# Nanobody variants against a Phyllobacteriaceae dihydrofolate reductase

An arginine on a strand of Phyllobacteriaceae dihydrofolate reductase marked the target site, along with neighbouring loops and a helical patch of proline and leucines. The binder was a 114-residue nanobody, numbered sequentially like the target. All structures and effects on binding were model predictions, and none was tested in an assay.

Target sequence: MKHTVVRVMCAIGQSGQLGLDGGLPWEGNRAPIYRADVARFFELTRGHVLLAGPKTIASVPDYARTDRELVVVRSSMDPEETLSRFAGRIVFIGGGPPVWDAYARFVSHWDITRLPYDGPADRWFNPNWLLGKT

Starting nanobody: QVQLVETGGGLVQPGGSLRLSCTASGFTFSTSIMTWYRQAPGKQRELVAVINGSGDLINYTDSVRGRFTISRDNTKNMVYLQMNSLKPEDTAVYYCNVAFGGSWGQGTQVTVSS

Here is the predicted structure of the unmutated complex.
Amino acid sequence: MKHTVVRVMCAIGQSGQLGLDGGLPWEGNRAPIYRADVARFFELTRGHVLLAGPKTIASVPDYARTDRELVVVRSSMDPEETLSRFAGRIVFIGGGPPVWDAYARFVSHWDITRLPYDGPADRWFNPNWLLGKT
Amino acid sequence: QVQLVETGGGLVQPGGSLRLSCTASGFTFSTSIMTWYRQAPGKQRELVAVINGSGDLINYTDSVRGRFTISRDNTKNMVYLQMNSLKPEDTAVYYCNVAFGGSWGQGTQVTVSS
Repeated sequence: MKHTVVRVMCAIGQSGQLGLDGGLPWEGNRAPIYRADVARFFELTRGHVLLAGPKTIASVPDYARTDRELVVVRSSMDPEETLSRFAGRIVFIGGGPPVWDAYARFVSHWDITRLPYDGPADRWFNPNWLLGKT
Repeated sequence: QVQLVETGGGLVQPGGSLRLSCTASGFTFSTSIMTWYRQAPGKQRELVAVINGSGDLINYTDSVRGRFTISRDNTKNMVYLQMNSLKPEDTAVYYCNVAFGGSWGQGTQVTVSS
């Protein structure tokens, strides 16, 4: 009776910023705090399953593509059936927001890092996700 | 460093009301997602309510929806929880927190009993 353990790790800006123009709002910023967040994400997800939308999976750097299981999800896939494939594993839901909408009710832990970014965004963290809702 | 101080708990009869307050410091309050949690004896701490920085996104766990109201005052760095139609199962220590996992305060005890 093994369960799939479902977790999220995500970073937000000061106002909850998650995305801008299909990427991270702080994309291209080489300040150590942003690079450290990326490094922490790939270290802590090493050896586990990373389940995310096509754009997010495509953005995974080469060094992180061989030491974890990458799973692309699409809106046609049933979340409960999809997660059942990973019994006994830890699955990190890597977003974007539509994927988190679909999987929030299964997430047992949100590991949220708040970065000092205070600039523009076109996607924001949805507080309803913390309650497993949309 | 993040500090959160909860007040307003007490003993009330079923059907009664209480208003909890949370004073926050050590972070940029006005843009932060704030939460209320509760922990009943022998149970895990559970999320009760969430509110975003502007106050235009609010949600509740199903067991309190329609009875509890979360609100905030960004000029005072305060979060509130108005609790109406209280039931014995609402008995718990109540904690506020910031969504990115700040420090826990002492909490405030709410006891609903005849």

Each candidate was built on the baseline, the best design up to that point, and compared with it.

## p.Ser32Tyr

Predicted binding strength for p.Ser32Tyr was far lower than for the baseline. Ser32, in the binder's CDR1, had formed a hydrogen bond with target Arg114. The tyrosine variant had no reliable pose, possibly because a rigid ring fitted poorly there, and it was dropped.

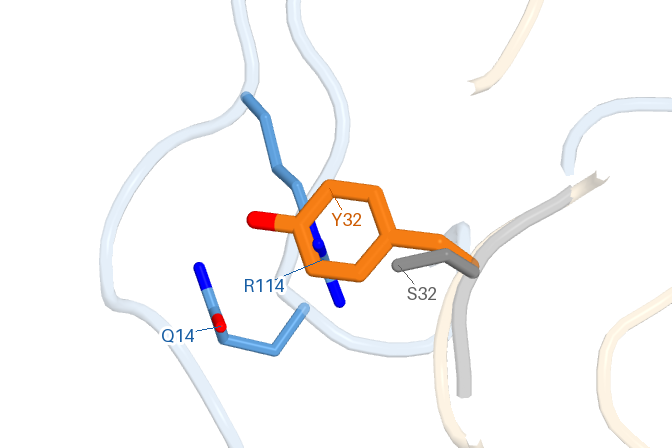
p.Ser32Tyr overlaid on the baseline pose near Gln14 and Arg114, with the old side chain gray, the new one orange and target residues blue. Only one of the repeated predictions is pictured each time, with dashes for its possible hydrogen bonds; the text counts only contacts that most of the models share.

## p.Thr31Ile/p.Ile33Leu

Incorporating p.Thr31Ile/p.Ile33Leu sharply reduced predicted affinity. In CDR1, Thr31 had hydrogen-bonded to the backbone of target Gln14 and touched Ser15, while Ile33 lay against target Phe125 and Pro127. The variant could not be placed with confidence, and neither change could be blamed alone. Both were discarded.

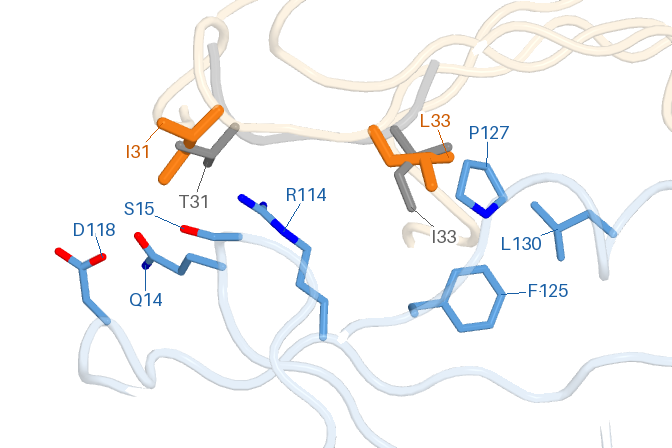
p.Thr31Ile/p.Ile33Leu with target Gln14, Ser15, Arg114, Phe125 and Pro127.

## p.Ser32Arg

Next to the baseline, p.Ser32Arg was predicted to bind the target better. The serine's hydrogen bond gave way to packing against target Arg114, despite the like charges. Binder Val50 also gained contact with target Leu131, and binder Phe100 with target Phe125 and Leu130. Arginines can lie alongside one another, and the added packing may have outweighed the repulsion. This candidate became the baseline.

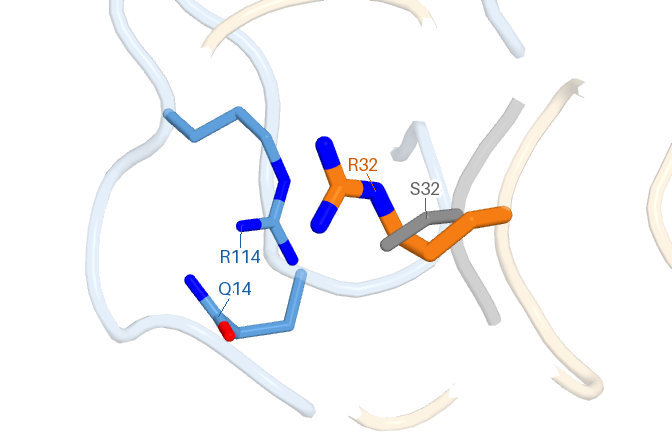
p.Ser32Arg beside target Gln14 and Arg114.

## p.Phe100Gly

The p.Phe100Gly change badly hurt predicted binding. Phe100, in the binder's CDR3, had rested against target Ile12, Ile112, Arg114, Phe125 and Leu130. Glycine offered no side chain to cover this largely nonpolar surface, which probably explained the lack of a dependable pose. Phenylalanine was retained.

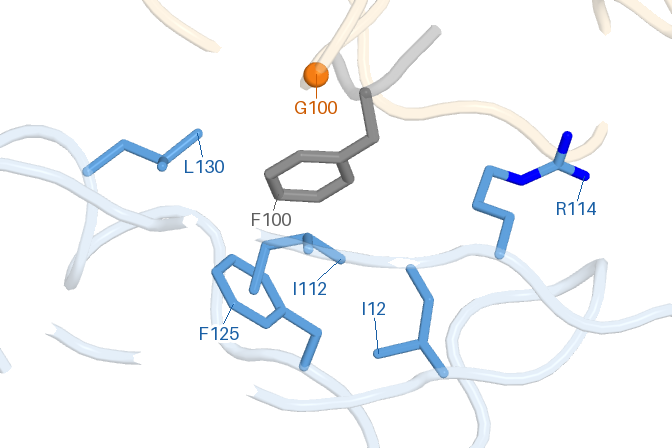
p.Phe100Gly overlaid on the baseline pose among target Ile12, Ile112, Arg114, Phe125 and Leu130.

## p.Arg32Tyr/p.Ile58Ser

Computed binding strength for p.Arg32Tyr/p.Ile58Ser fell far below the baseline. Binder Arg32 had lain along target Arg114, whereas Ile58 in CDR2 only grazed target Asn128. No convincing pose emerged. The earlier result with Tyr32 made it the likelier cause, although the change at 58 was never isolated. Neither was kept.

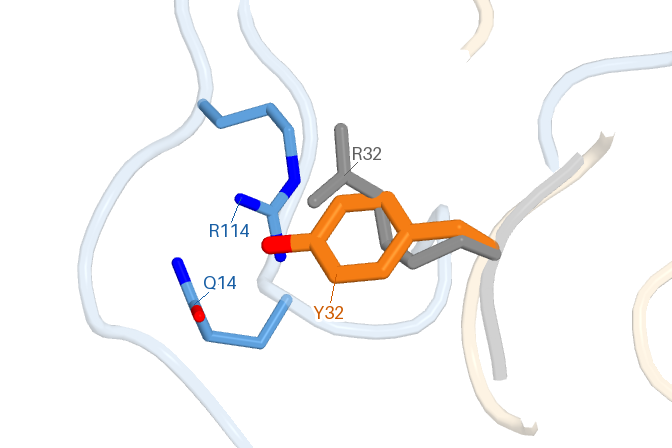
p.Arg32Tyr overlaid on the baseline pose near target Gln14 and Arg114.

## p.Phe100Trp

Introducing p.Phe100Trp was predicted to reduce affinity greatly. The well-defined contacts of binder Phe100 with the target strands, Phe125 and Leu130 gave way to an uncertain pose. Tryptophan was also aromatic, but its larger ring system may not have fitted. The baseline stood.

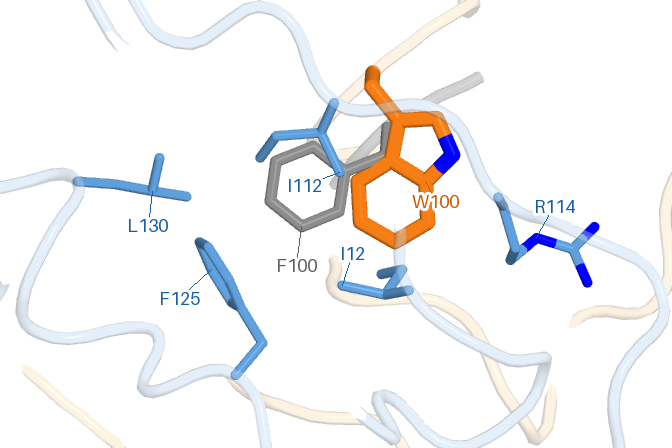
p.Phe100Trp among target Ile12, Ile112, Arg114, Phe125 and Leu130.

## p.Asn59Trp

Compared with the baseline, p.Asn59Trp bound much worse in the model. Asn59 in CDR2 had hydrogen-bonded to target Asn128 and nestled against it and Leu131. The variant's placement was unreliable, plausibly because a bulky indole could not reproduce the small amide's polar fit. Asparagine stayed.

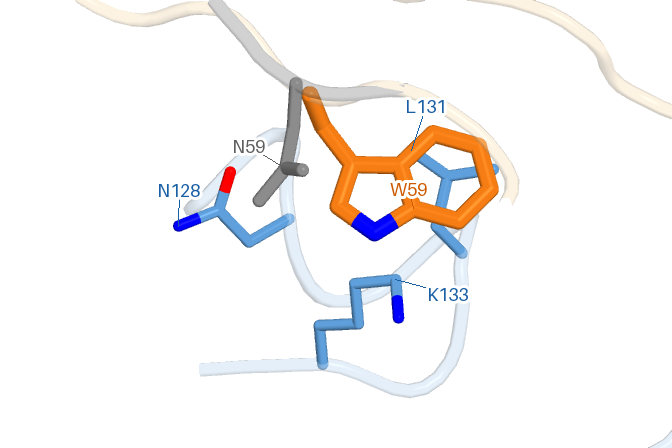
p.Asn59Trp overlaid on the baseline pose near target Asn128, Leu131 and Lys133.

## p.Thr28Lys/p.Thr31Val

The p.Thr28Lys/p.Thr31Val changes helped predicted binding. Neither threonine nor lysine at CDR1 position 28 touched the target consistently. Binder Thr31, by now without its starting hydrogen bond, lay against target Ser15, as did the similarly shaped valine. These contacts did not explain the gain, and neither change could be credited alone. Both entered the baseline.

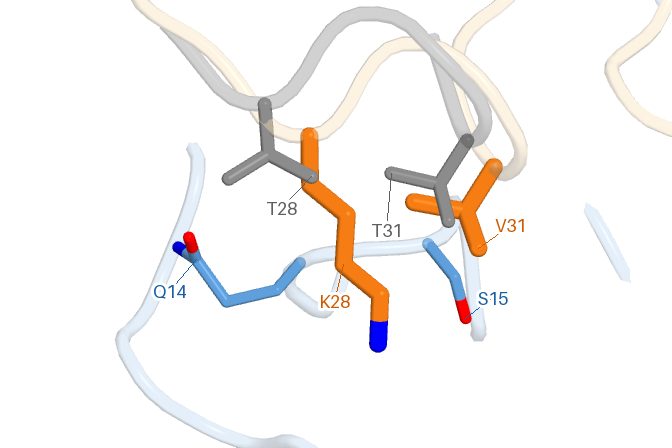
p.Thr28Lys/p.Thr31Val near target Gln14 and Ser15.

## p.Ala99Val

Binding strength for p.Ala99Val was computed to be much lower than for the baseline. Ala99 in CDR3 had only brushed target Leu130. Valine pressed against it, but binder Val50 lost contact with target Leu131. The extra bulk may have shifted the nanobody on the helical patch, and alanine was retained.

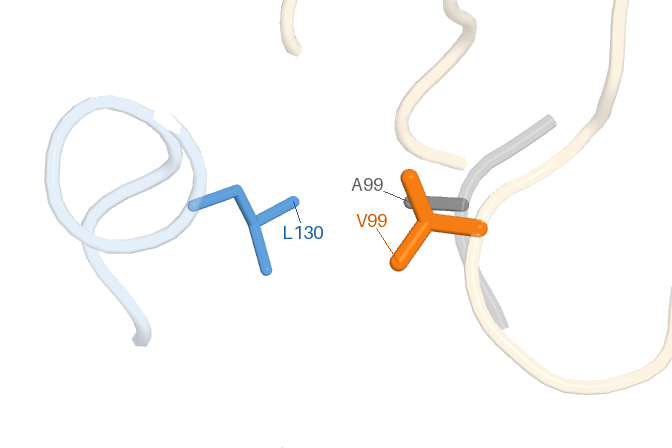
p.Ala99Val beside target Leu130.

## p.Arg32Ser

Incorporating p.Arg32Ser cut predicted affinity substantially. Serine restored the hydrogen bond to target Arg114, and binder Lys28 formed a salt bridge with target Asp118. However, binder Val50 lost target Leu131, and binder Phe100 lost target Arg114. The polar gains apparently did not compensate for the lost packing, so Arg32 remained.

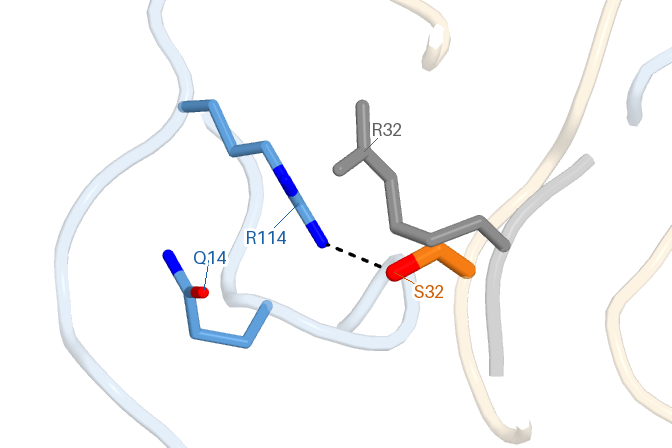
p.Arg32Ser beside target Gln14 and Arg114.

## p.Leu57Ile

Relative to the baseline, p.Leu57Ile was expected to bind better. Both residues at this CDR2 position sat against target Pro127, and with isoleucine, binder Val50 also reached target Leu130. Branching closer to the backbone may have seated CDR2 more snugly on the helix. The change was carried forward.

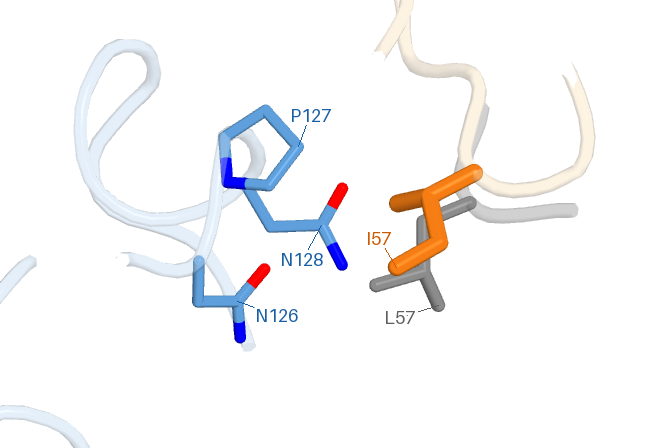
p.Leu57Ile near target Asn126, Pro127 and Asn128.

## p.Phe100Leu

The p.Phe100Leu change strongly impaired modelled binding. Binder Leu100 kept contact with target Ile112 and Phe125 but did not reach Ile12, Arg114 or Leu130. Alongside the glycine and tryptophan results, this suggested that the site needed the size and flat shape of a phenyl ring. The candidate was set aside.

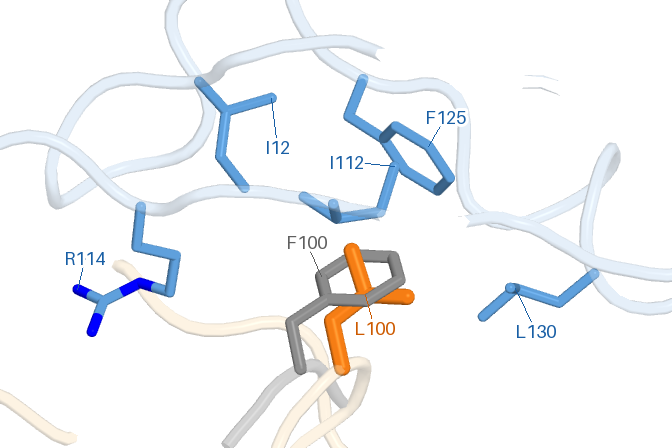
p.Phe100Leu among target Ile12, Ile112, Arg114, Phe125 and Leu130.

## p.Ile57His

Predicted binding strength for p.Ile57His was far below that of the baseline. Binder His57 still touched target Pro127, so the contacts alone did not account for the loss. A polar, flat ring may have suited the proline less well than a branched hydrocarbon. Isoleucine was kept.

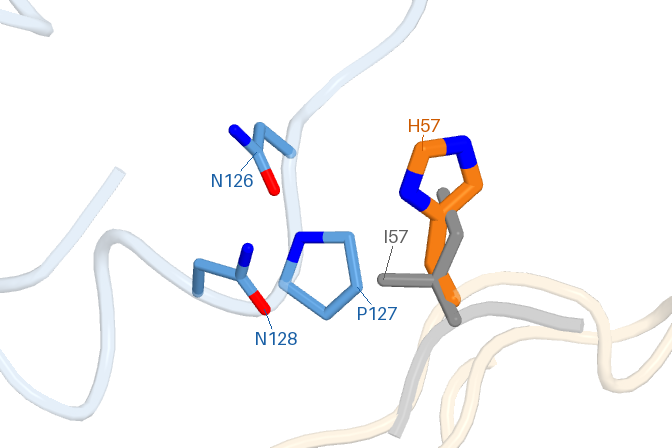
p.Ile57His near target Asn126, Pro127 and Asn128.

## p.Arg32Asp/p.Ile57Met

Adding p.Arg32Asp/p.Ile57Met greatly reduced computed affinity. Binder Asp32 replaced the like-charge pairing with a salt bridge to target Arg114, and binder Met57 preserved contact with target Pro127. Binder Phe100, however, lost its contacts with target Arg114 and Leu130. The loss could not be assigned to either change, but the salt bridge did not rescue the pair, and both were dropped.

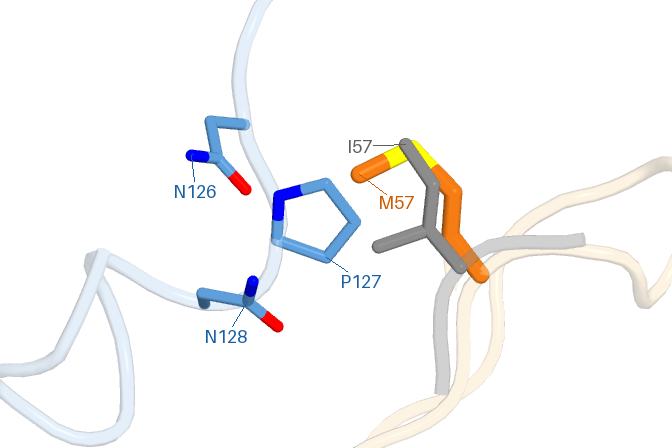
p.Ile57Met near target Asn126, Pro127 and Asn128.

## p.Ile57Tyr

Next to the baseline, p.Ile57Tyr was predicted to bind far worse. Whereas binder Ile57 had rested on target Pro127, the tyrosine variant yielded no trustworthy pose. As with histidine, a ring seemed poorly suited to this position. The baseline was unchanged.

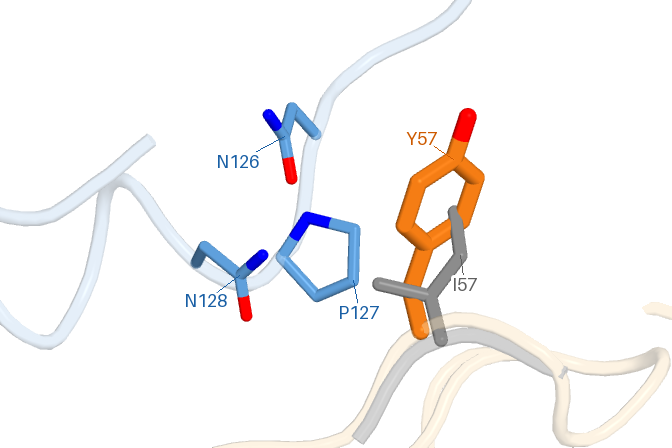
p.Ile57Tyr near target Asn126, Pro127 and Asn128.

## p.Arg32Ile

The p.Arg32Ile change hurt predicted binding severely. Isoleucine removed the like charge and still lay against target Arg114, but binder Phe100 lost target Leu130. Contact with Arg114 alone thus appeared insufficient, and arginine's length and flexibility may have helped to position the neighbouring CDR3. Arg32 was retained.

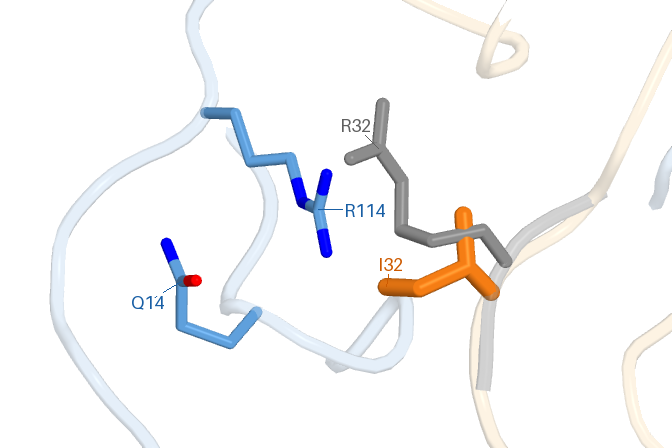
p.Arg32Ile beside target Gln14 and Arg114.

## Final design

The best design carried p.Thr28Lys/p.Thr31Val/p.Ser32Arg/p.Leu57Ile. It was predicted to bind far better than the starting nanobody, with a confidently modelled interface.

Final nanobody: QVQLVETGGGLVQPGGSLRLSCTASGFKFSVRIMTWYRQAPGKQRELVAVINGSGDIINYTDSVRGRFTISRDNTKNMVYLQMNSLKPEDTAVYYCNVAFGGSWGQGTQVTVSS

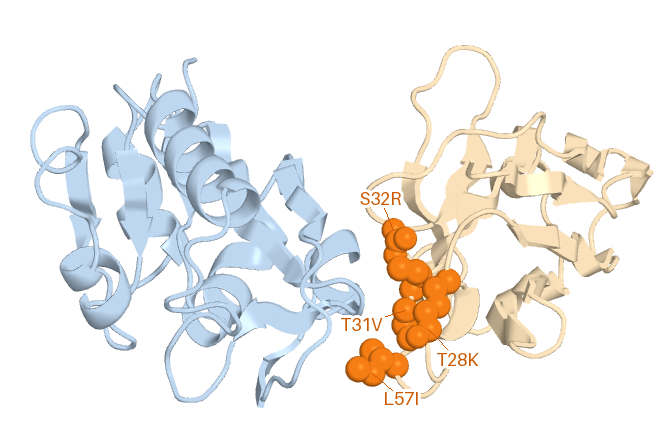
The final complex, with the target pale blue, the binder pale orange and side chains differing from the start as orange spheres.

## What the predictions favored

The predictions favored close, shape-matched packing across the target's strands and helical patch. Binder position 100 called for phenylalanine to span target Ile12, Ile112, Arg114, Phe125 and Leu130. At binder position 32, arginine alongside target Arg114 did best despite its charge. Target Pro127 was best met by a branched aliphatic residue at binder position 57, with isoleucine ahead of leucine. Binder position 59 favored asparagine, which hydrogen-bonded to target Asn128, over tryptophan, and position 99 favored alanine over valine.

Binder Ile33, Leu47 and Val50 completed the nonpolar cover of target Phe125, Pro127, Leu130 and Leu131. Binder Asp62 formed a salt bridge with target Lys133, with the like-charged binder Arg65 nearby. None of these was varied alone, and binder Lys28 and Val31 were supported only as a pair.

The predictions argued against aromatic rings at binder positions 32, 57 and 59, extra bulk at 99, and either shrinking or enlarging Phe100. They also disfavored candidates that gained a hydrogen bond or salt bridge while losing packing around Phe100.